Designing a minibinder against N-acetylglutamate synthase

The target is N-acetylglutamate synthase from Actinomycetes, or possibly one domain of it: MGVSAMTTFDYDGRVFVSVDHDAGDGAEPLRGHYHQRGDLVWAEITGGPVRHGRLAGTCDAQGVVRFAYLEVLTDGTIVVGECESRPERLPDGRIRLREQWRRHGPRQDSGVSVIEEAAPALAAGQESRRRV

The starting binder has 78 residues: MEFLLNLLKNKLDLTKDEIEKEIKEEGLKIREIVEKNYPDESKEELKKMVRIIIKVLYPIFRDDKKLDKLIDKLFEEQ

Folding the sequences together gives this model.
Amino acid sequence: MGVSAMTTFDYDGRVFVSVDHDAGDGAEPLRGHYHQRGDLVWAEITGGPVRHGRLAGTCDAQGVVRFAYLEVLTDGTIVVGECESRPERLPDGRIRLREQWRRHGPRQDSGVSVIEEAAPALAAGQESRRRV
Amino acid sequence: MEFLLNLLKNKLDLTKDEIEKEIKEEGLKIREIVEKNYPDESKEELKKMVRIIIKVLYPIFRDDKKLDKLIDKLFEEQ
Repeated sequence: MGVSAMTTFDYDGRVFVSVDHDAGDGAEPLRGHYHQRGDLVWAEITGGPVRHGRLAGTCDAQGVVRFAYLEVLTDGTIVVGECESRPERLPDGRIRLREQWRRHGPRQDSGVSVIEEAAPALAAGQESRRRV
Repeated sequence: MEFLLNLLKNKLDLTKDEIEKEIKEEGLKIREIVEKNYPDESKEELKKMVRIIIKVLYPIFRDDKKLDKLIDKLFEEQ
């Protein structure tokens, strides 16, 4: 009965993984290790083409995080952008984030993406995401 | 690139005065990195990139108007 929509989201200590259906051949999925102190949210980003990345921003009462991000890619490319993530709770209590992002610099573009809290191995068969 | 990686250390324990001082000092280095790596970008786009990097590095600095003034100052060449 909408109780989850009334509660704050706590990101501290959670790990999020990309759920792209076109996850590449042999590519490691992106991972974000999230932290939170009050309304301040930050994370370390690794995996895929990302050698090292970081995001930081603020979380509102509905769990929407508005953040800036910086990624240093394995080819040396520097990516900077902004993002708004909107949380949803999955039936098992994990968090899914729907991201609306914008990149700045030489390849300016915008887009949407979805990341989900990493699932325990025992529950992997019940969730809809599969490696493709 | 090594400079940016070192700056990604957590800055959550700085005082407001320390943050402003660091933004003034590290901001010039960040500007130089962005200018060197993206020499064909407009000054306005370079400012946006520097702003984003500073927000990632110093997330407890939430005064956006003061940040914009500090960034404008970083790009002044008198």

Every structure and every verdict on binding here comes from computation, with nothing measured experimentally.

The site lies mostly on strands. Target Ala68, Leu70, Val72, Ile78 and Val80 form a nonpolar patch, bordered by target Arg51, His52 and Arg54 and a loop carrying target His104 and Gly105. Target Leu40 and Trp42 offer further nonpolar surface. The binder rests mainly on its first and third helices.

Each candidate is made from, and compared with, the best so far, called the working design. Residues belong to the binder unless marked as the target's.

Briefly, what do aspartate in place of Lys9, arginine in place of Leu12 and tyrosine in place of Ile52 do to predicted binding?

Result: They impair it. Tyr52 keeps the old third-helix contacts and adds a hydrogen bond to target Glu82. However, Arg12 loses leucine's contact with target Leu40, and Leu8 lets go of target His52 and Leu70, losses that may outweigh the new bond.

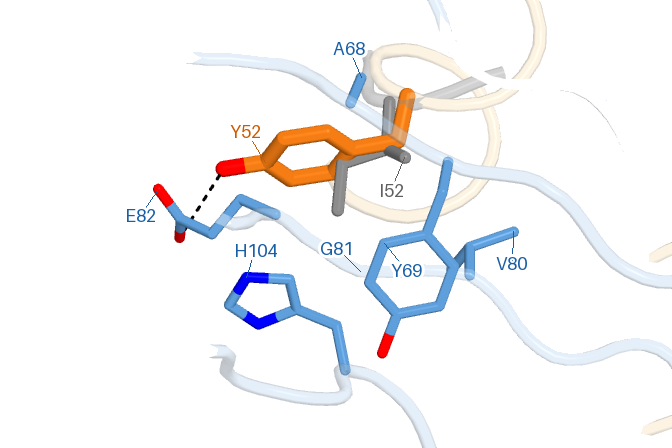
Tyrosine (orange) in place of Ile52 (gray), with target residues including Val80, Glu82 and His104 in blue. Dashes in these pictures mark polar contacts in a single prediction; the discussion ignores those that don't recur across predictions.

Do valine in place of Ile52 and leucine in place of both Ile60 and Arg62 reduce predicted binding?

Result: Yes, they reduce it. The shorter Val52 no longer reaches target Glu82 or His104, and Leu62 cannot keep arginine's salt bridge to target Asp39. Closer packing of Leu60 against target Leu40 apparently fails to compensate.

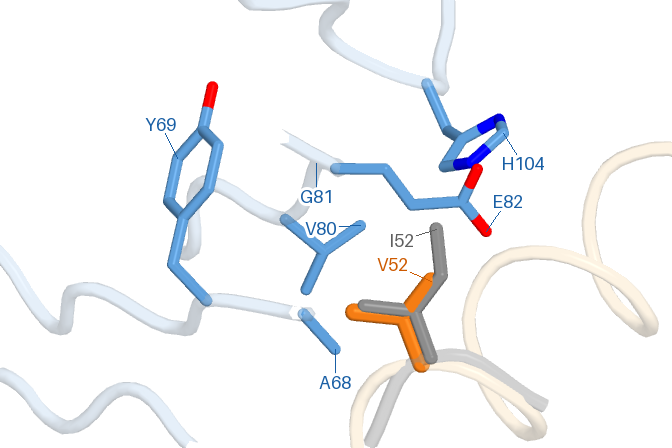
Valine in place of Ile52, shown with target Val80, Gly81, Glu82 and His104.

Would skipping the candidate with glutamate in place of Met49 and alanine in place of Ile52 mean missing a better design?

Result: No, predicted binding declines sharply. Both original side chains cover target Val80 from the third helix. Glu49 leaves it, despite hydrogen bonding to the backbone of target Gly105, and Ala52 only grazes it. Lost nonpolar packing is a likely cause.

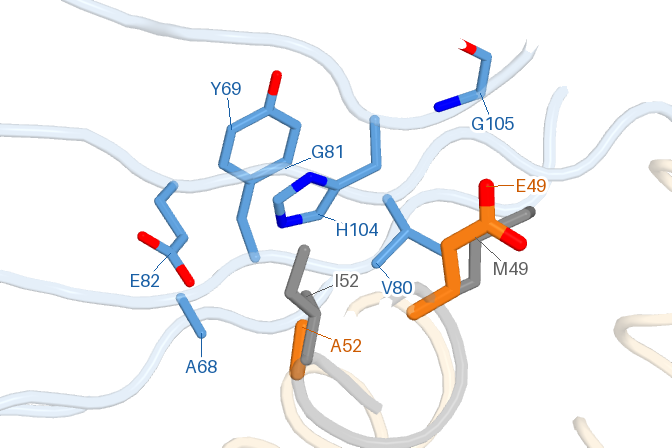
Alanine in place of Ile52 and glutamate in place of Met49, with target Val80, His104 and Gly105.

With serine in place of Met1 and glutamate in place of Leu5, is the candidate expected to bind better or worse?

Result: Better, and both substitutions enter the working design. Packing against target Val72 loosens, but Glu5, on the first helix, stays against target His52 and forms a salt bridge with target Arg51. Pairing charges at the patch's edge plausibly helps, though Ser1 may contribute too.

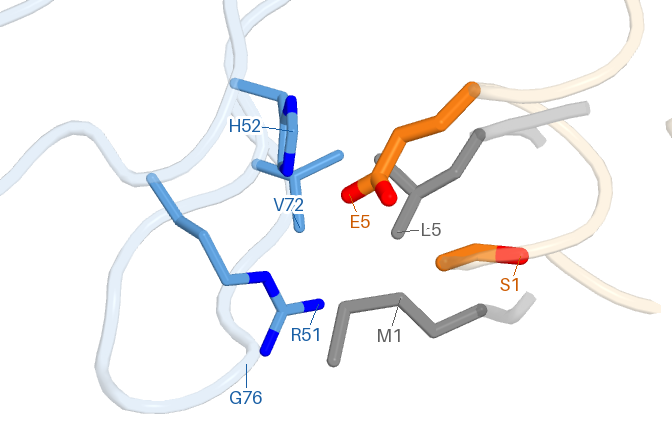
Glutamate in place of Leu5 and serine in place of Met1, with target Arg51, His52 and Val72.

What do you predict for methionine in place of Ser1, glycine in place of Met49 and tryptophan in place of Lys55?

Result: Much weaker engagement is expected. Met1 regains target Val72, and Trp55 meets target Phe67 and Ala68. Gly49, however, gives up methionine's contacts with target Val80 and Gly105, and its flexibility may also unsettle the third helix.

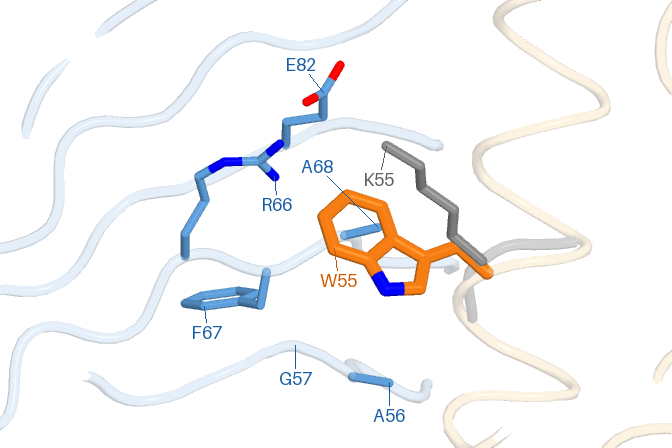
Tryptophan in place of Lys55, with target Ala56, Phe67 and Ala68.

Suppose a colleague expects poorer binding from methionine in place of Leu8, threonine in place of Ile52 and phenylalanine in place of Asp64. Do you agree?

Result: The prediction is stronger binding, and all three carry forward. Where Leu8 rests only on target Arg54, Met8 also reaches target His52, Gly53 and Leu70 and makes a backbone hydrogen bond to that arginine. Thr52 keeps target Val80 covered while hydrogen bonding to target His104, which seems to suit this partly polar spot. Phe64 makes no lasting contact, and the credit cannot be divided.

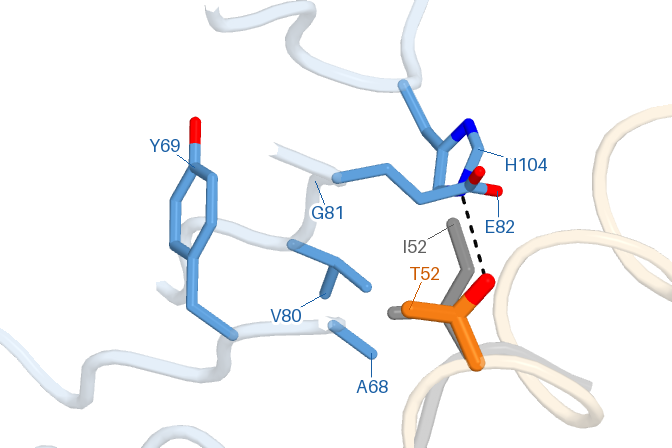
Threonine in place of Ile52, with target Ala68, Val80 and His104.

In short, how do glycine in place of Met8 and valine in place of Ile60 affect predicted binding?

Result: It stays about the same, and the working design stands. Gly8 loses all of methionine's contacts, while Val60 remains at the fringe of target Leu40. Glu45 and Met49 gain packing against target Gly105, but the contacts do not fully explain this tolerance.

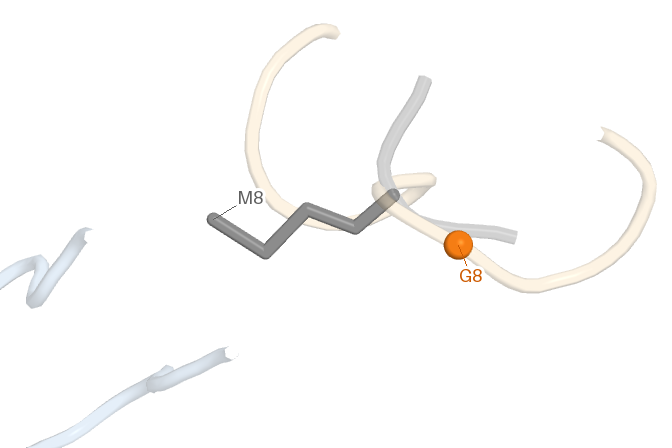
Glycine in place of Met8, with the old binder laid onto the new pose and no target residue near enough to draw.

Do glutamine in place of Asn10 and leucine in place of Pro59 lower predicted binding?

Result: Yes, greatly. In the working design, Asn10 has no stable contact and Pro59 sits against target Ala56. The candidate cannot be placed reliably on the target, so any explanation is tentative, but proline's rigid ring may hold its loop in shape.

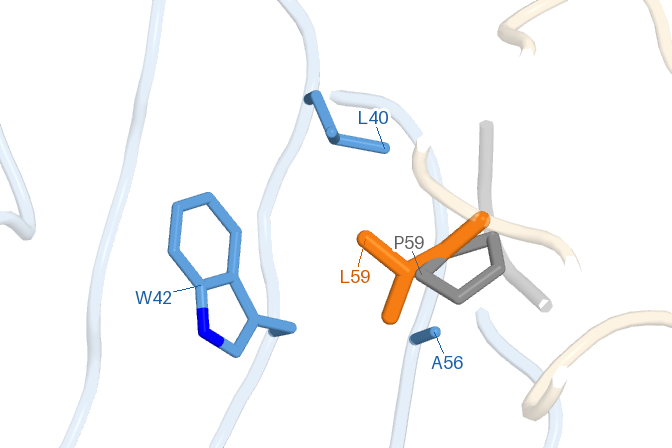
Leucine in place of Pro59, with target Leu40, Trp42 and Ala56.

Would leaving out the candidate with isoleucine in place of Ser1 and tyrosine in place of Val56 forfeit an improvement?

Result: No, predicted binding falls steeply. Val56 fits against target Ala68, Tyr69 and Leu70, and tyrosine loses the first two. The binder shifts and Glu5 loses its salt bridge, suggesting that the ring is too bulky for this central position. Ile1 merely brushes target His52.

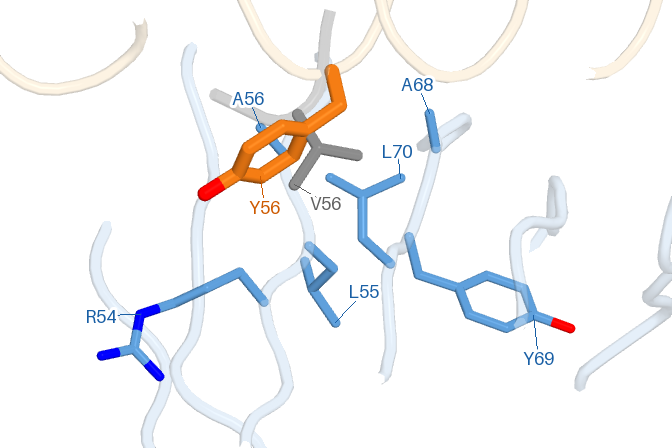
Tyrosine in place of Val56, with target Arg54, Ala68, Tyr69 and Leu70.

Before ordering a candidate with phenylalanine in place of Leu4, methionine in place of Lys48 and asparagine in place of Leu57, would you expect better or worse binding?

Result: Worse, according to the prediction. Phe4 trades target Ile78 for target Leu70 and Val72, while nearby Glu5 and Met8 lose some packing. Met48 gains target His104. Asn57, like the leucine before it, hardly meets the target, so any cost there may lie in the binder's own fold.

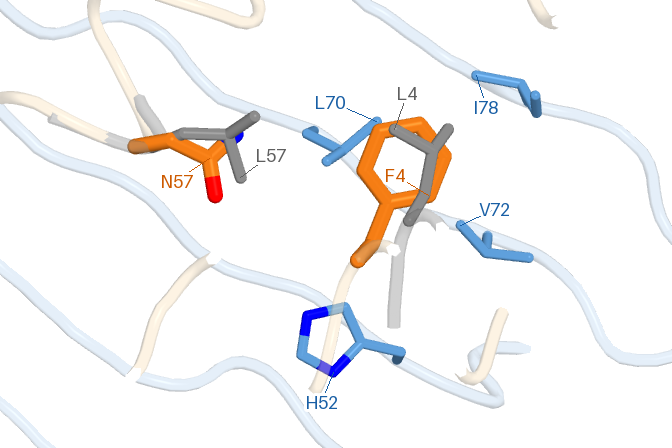
Phenylalanine in place of Leu4 and asparagine in place of Leu57, with target Leu70, Val72 and Ile78.

What follows for engagement from arginine in place of Met8, serine in place of Leu12 and lysine in place of Arg62?

Result: It is predicted to be far weaker. Arg8 loses methionine's packing, perhaps repelled by target Arg54, and Ser12 leaves target Trp42. Lys62 keeps the positive charge but not the salt bridge to target Asp39, and Glu5 loses its bridge as well.

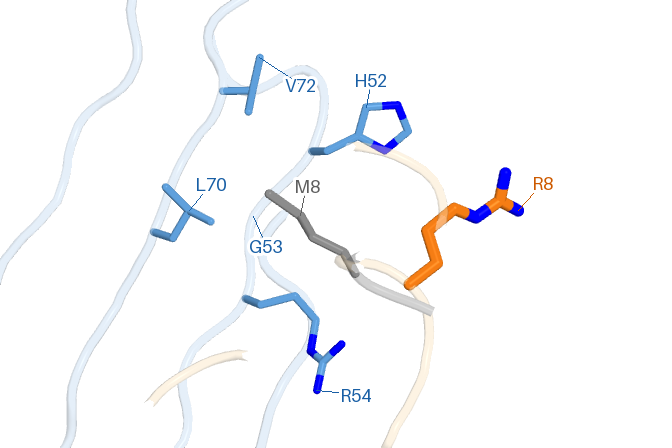
Arginine in place of Met8, with target His52, Arg54 and Leu70.

Would a colleague be justified in expecting poorer binding from threonine in place of Met8 and tryptophan in place of Asn37?

Result: Yes, modelled binding is weaker. Thr8 hydrogen bonds to target His52 but falls short of target Gly53 and Leu70. On the second helix, Trp37 spreads over target Gly76, Thr77 and Ile78 while sacrificing a hydrogen bond to that isoleucine's backbone. Either trade could be responsible.

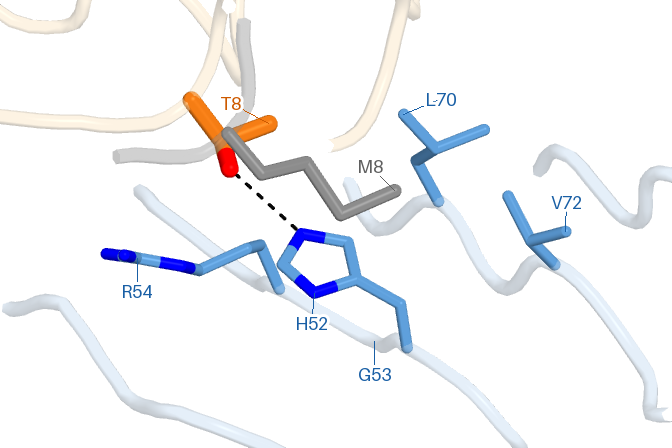
Threonine in place of Met8, with target His52, Gly53, Arg54 and Leu70.

Briefly, what do aspartate in place of Asn10, arginine in place of Lys48 and threonine in place of Ile60 do to predicted binding?

Result: They improve it, and all three join the working design. Arg48 lies against target His104, which lysine only skims. Asp10 comes just within reach of target Trp42 and Arg54, where its negative charge may complement the arginine. Thr60 keeps isoleucine's faint contacts. These modest changes single out no one cause.

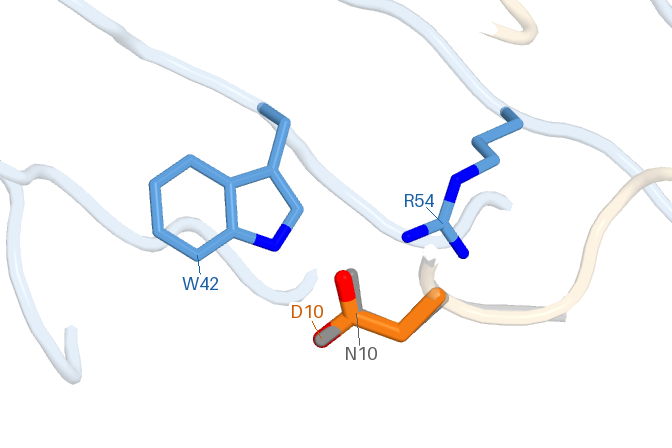
Aspartate in place of Asn10, with target Trp42 and Arg54.

Do tyrosine in place of Glu5, tryptophan in place of Ile53 and valine in place of Thr60 reduce predicted binding?

Result: Yes, by a wide margin. Tyr5 loses the salt bridge to target Arg51 and lies instead against target His35 and Trp42, with Met8 also moving to that tryptophan. Trp53 exchanges target Val80 for target Ile78, while Val60 changes little. The large rings may displace the first helix.

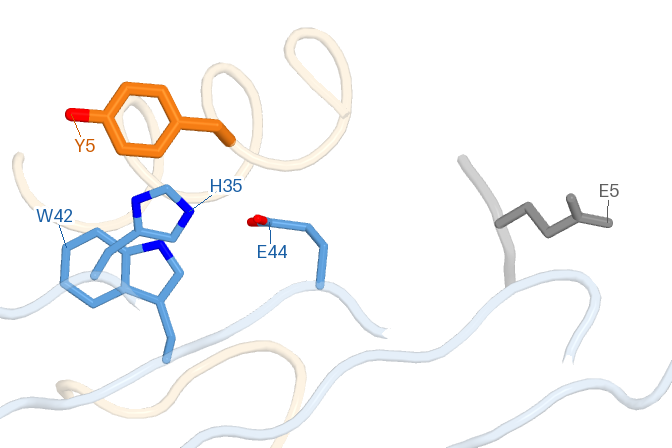
Tyrosine in place of Glu5, with the old binder laid onto the new pose beside target His35, Trp42 and Glu44.

Would passing over aspartate in place of Met8, methionine in place of Leu12 and tyrosine in place of Asn37 mean missing a better candidate?

Result: No, computed binding declines. Met12 preserves the contact with target Trp42, and Tyr37 adds a hydrogen bond to the backbone of target Gly76. The short, charged Asp8 is the likelier liability, retaining only a glancing contact with target Arg54.

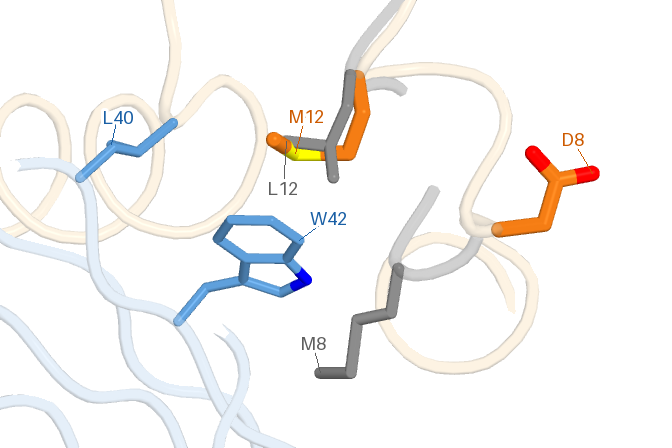
Aspartate in place of Met8 and methionine in place of Leu12, with the old binder laid onto the new pose beside target Leu40 and Trp42.

Is a candidate with threonine in place of Glu5 and tyrosine in place of Thr52 expected to bind better or worse than the working design?

Result: Worse. Thr5 still meets target His52 but cannot form the salt bridge. Tyr52 moves its hydrogen bond from target His104 to target Glu82 and leaves target Val80. Once again, that new bond seems insufficient to offset other losses.

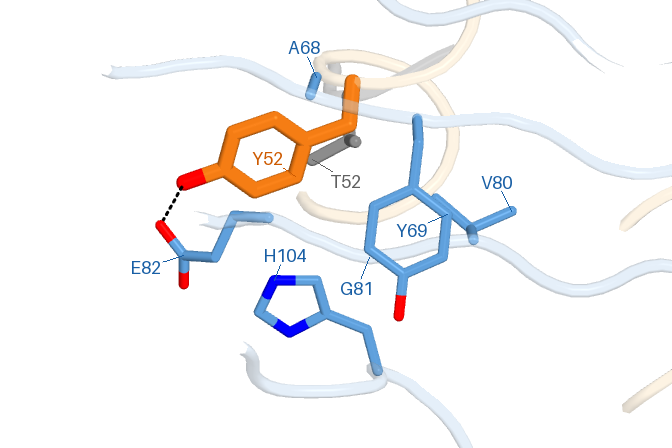
Tyrosine in place of Thr52, with target Val80, Glu82 and His104.

What do you predict for leucine in place of Ser1, glutamine in place of Leu12 and phenylalanine in place of Thr60?

Result: Modelled engagement is much weaker. Leu1 gains target Gly76 and Ile78, and Phe60 gains target Arg37, Leu40 and Trp42. Yet Leu4, Gln12 and Pro59 lose target Ile78, Trp42 and Leu40 respectively, so the larger side chains may simply compete for surface already covered.

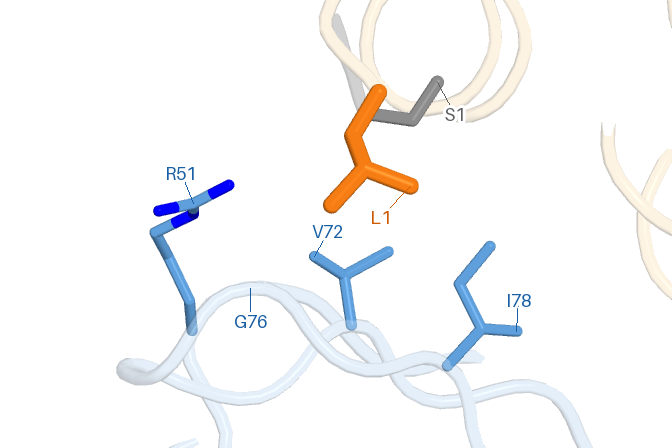
Leucine in place of Ser1, with target Val72, Gly76 and Ile78.

A colleague asks whether glutamine in place of Met8, valine in place of Ile53 and phenylalanine in place of Lys55 give poorer predicted binding. What is your opinion?

Result: They do. Gln8 keeps only target His52, Val53 loses target Val80, and the Glu5 salt bridge disappears. New packing by Phe55 on target Ala56 and by Phe3 on the nonpolar patch apparently cannot make up the difference.

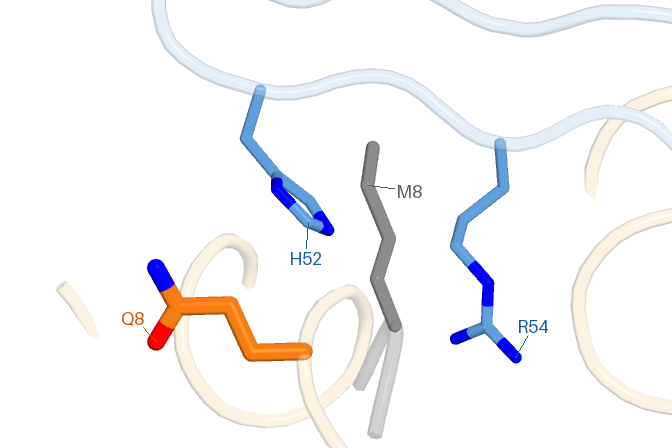
Glutamine in place of Met8, with the old binder laid onto the new pose beside target His52 and Arg54.

The best design overall carries Ser1, Glu5, Met8, Asp10, Arg48, Thr52, Thr60 and Phe64. Its interface is modelled with confidence, and it is predicted to bind far better than the start.

Its sequence is: SEFLENLMKDKLDLTKDEIEKEIKEEGLKIREIVEKNYPDESKEELKRMVRTIIKVLYPTFRDFKKLDKLIDKLFEEQ

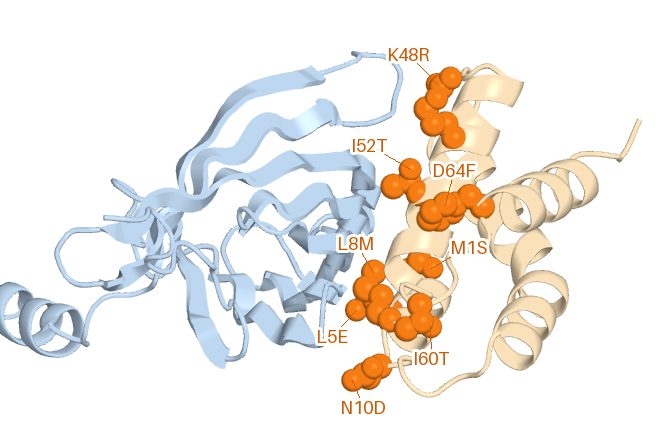
The final complex, with the target pale blue, the binder pale orange and side chains that differ from the start as orange spheres.

Because substitutions always come in groups, the lessons for single positions are inferences. At the centre, the predictions favor moderately sized nonpolar side chains, with Ile53 and Val56 covering target Ala68, Leu70 and Val80, and Leu4 on target Ile78. Around target His104 they favor Arg48, Met49 and the small, hydrogen-bonding Thr52. Met8 packs broadly by target His52 and Arg54, and candidates with polar or charged replacements all fare worse, although one with glycine holds level.

At the edges, the predictions favor opposite charges, Glu5 facing target Arg51 and Arg62 facing target Asp39, together with a nonpolar residue such as Leu12 on target Trp42 and proline at position 59. They argue against breaking those salt bridges, stripping nonpolar packing from positions 49 and 52, or putting aromatic rings at positions 5, 52, 53 and 56, even where the extra bulk makes new contacts.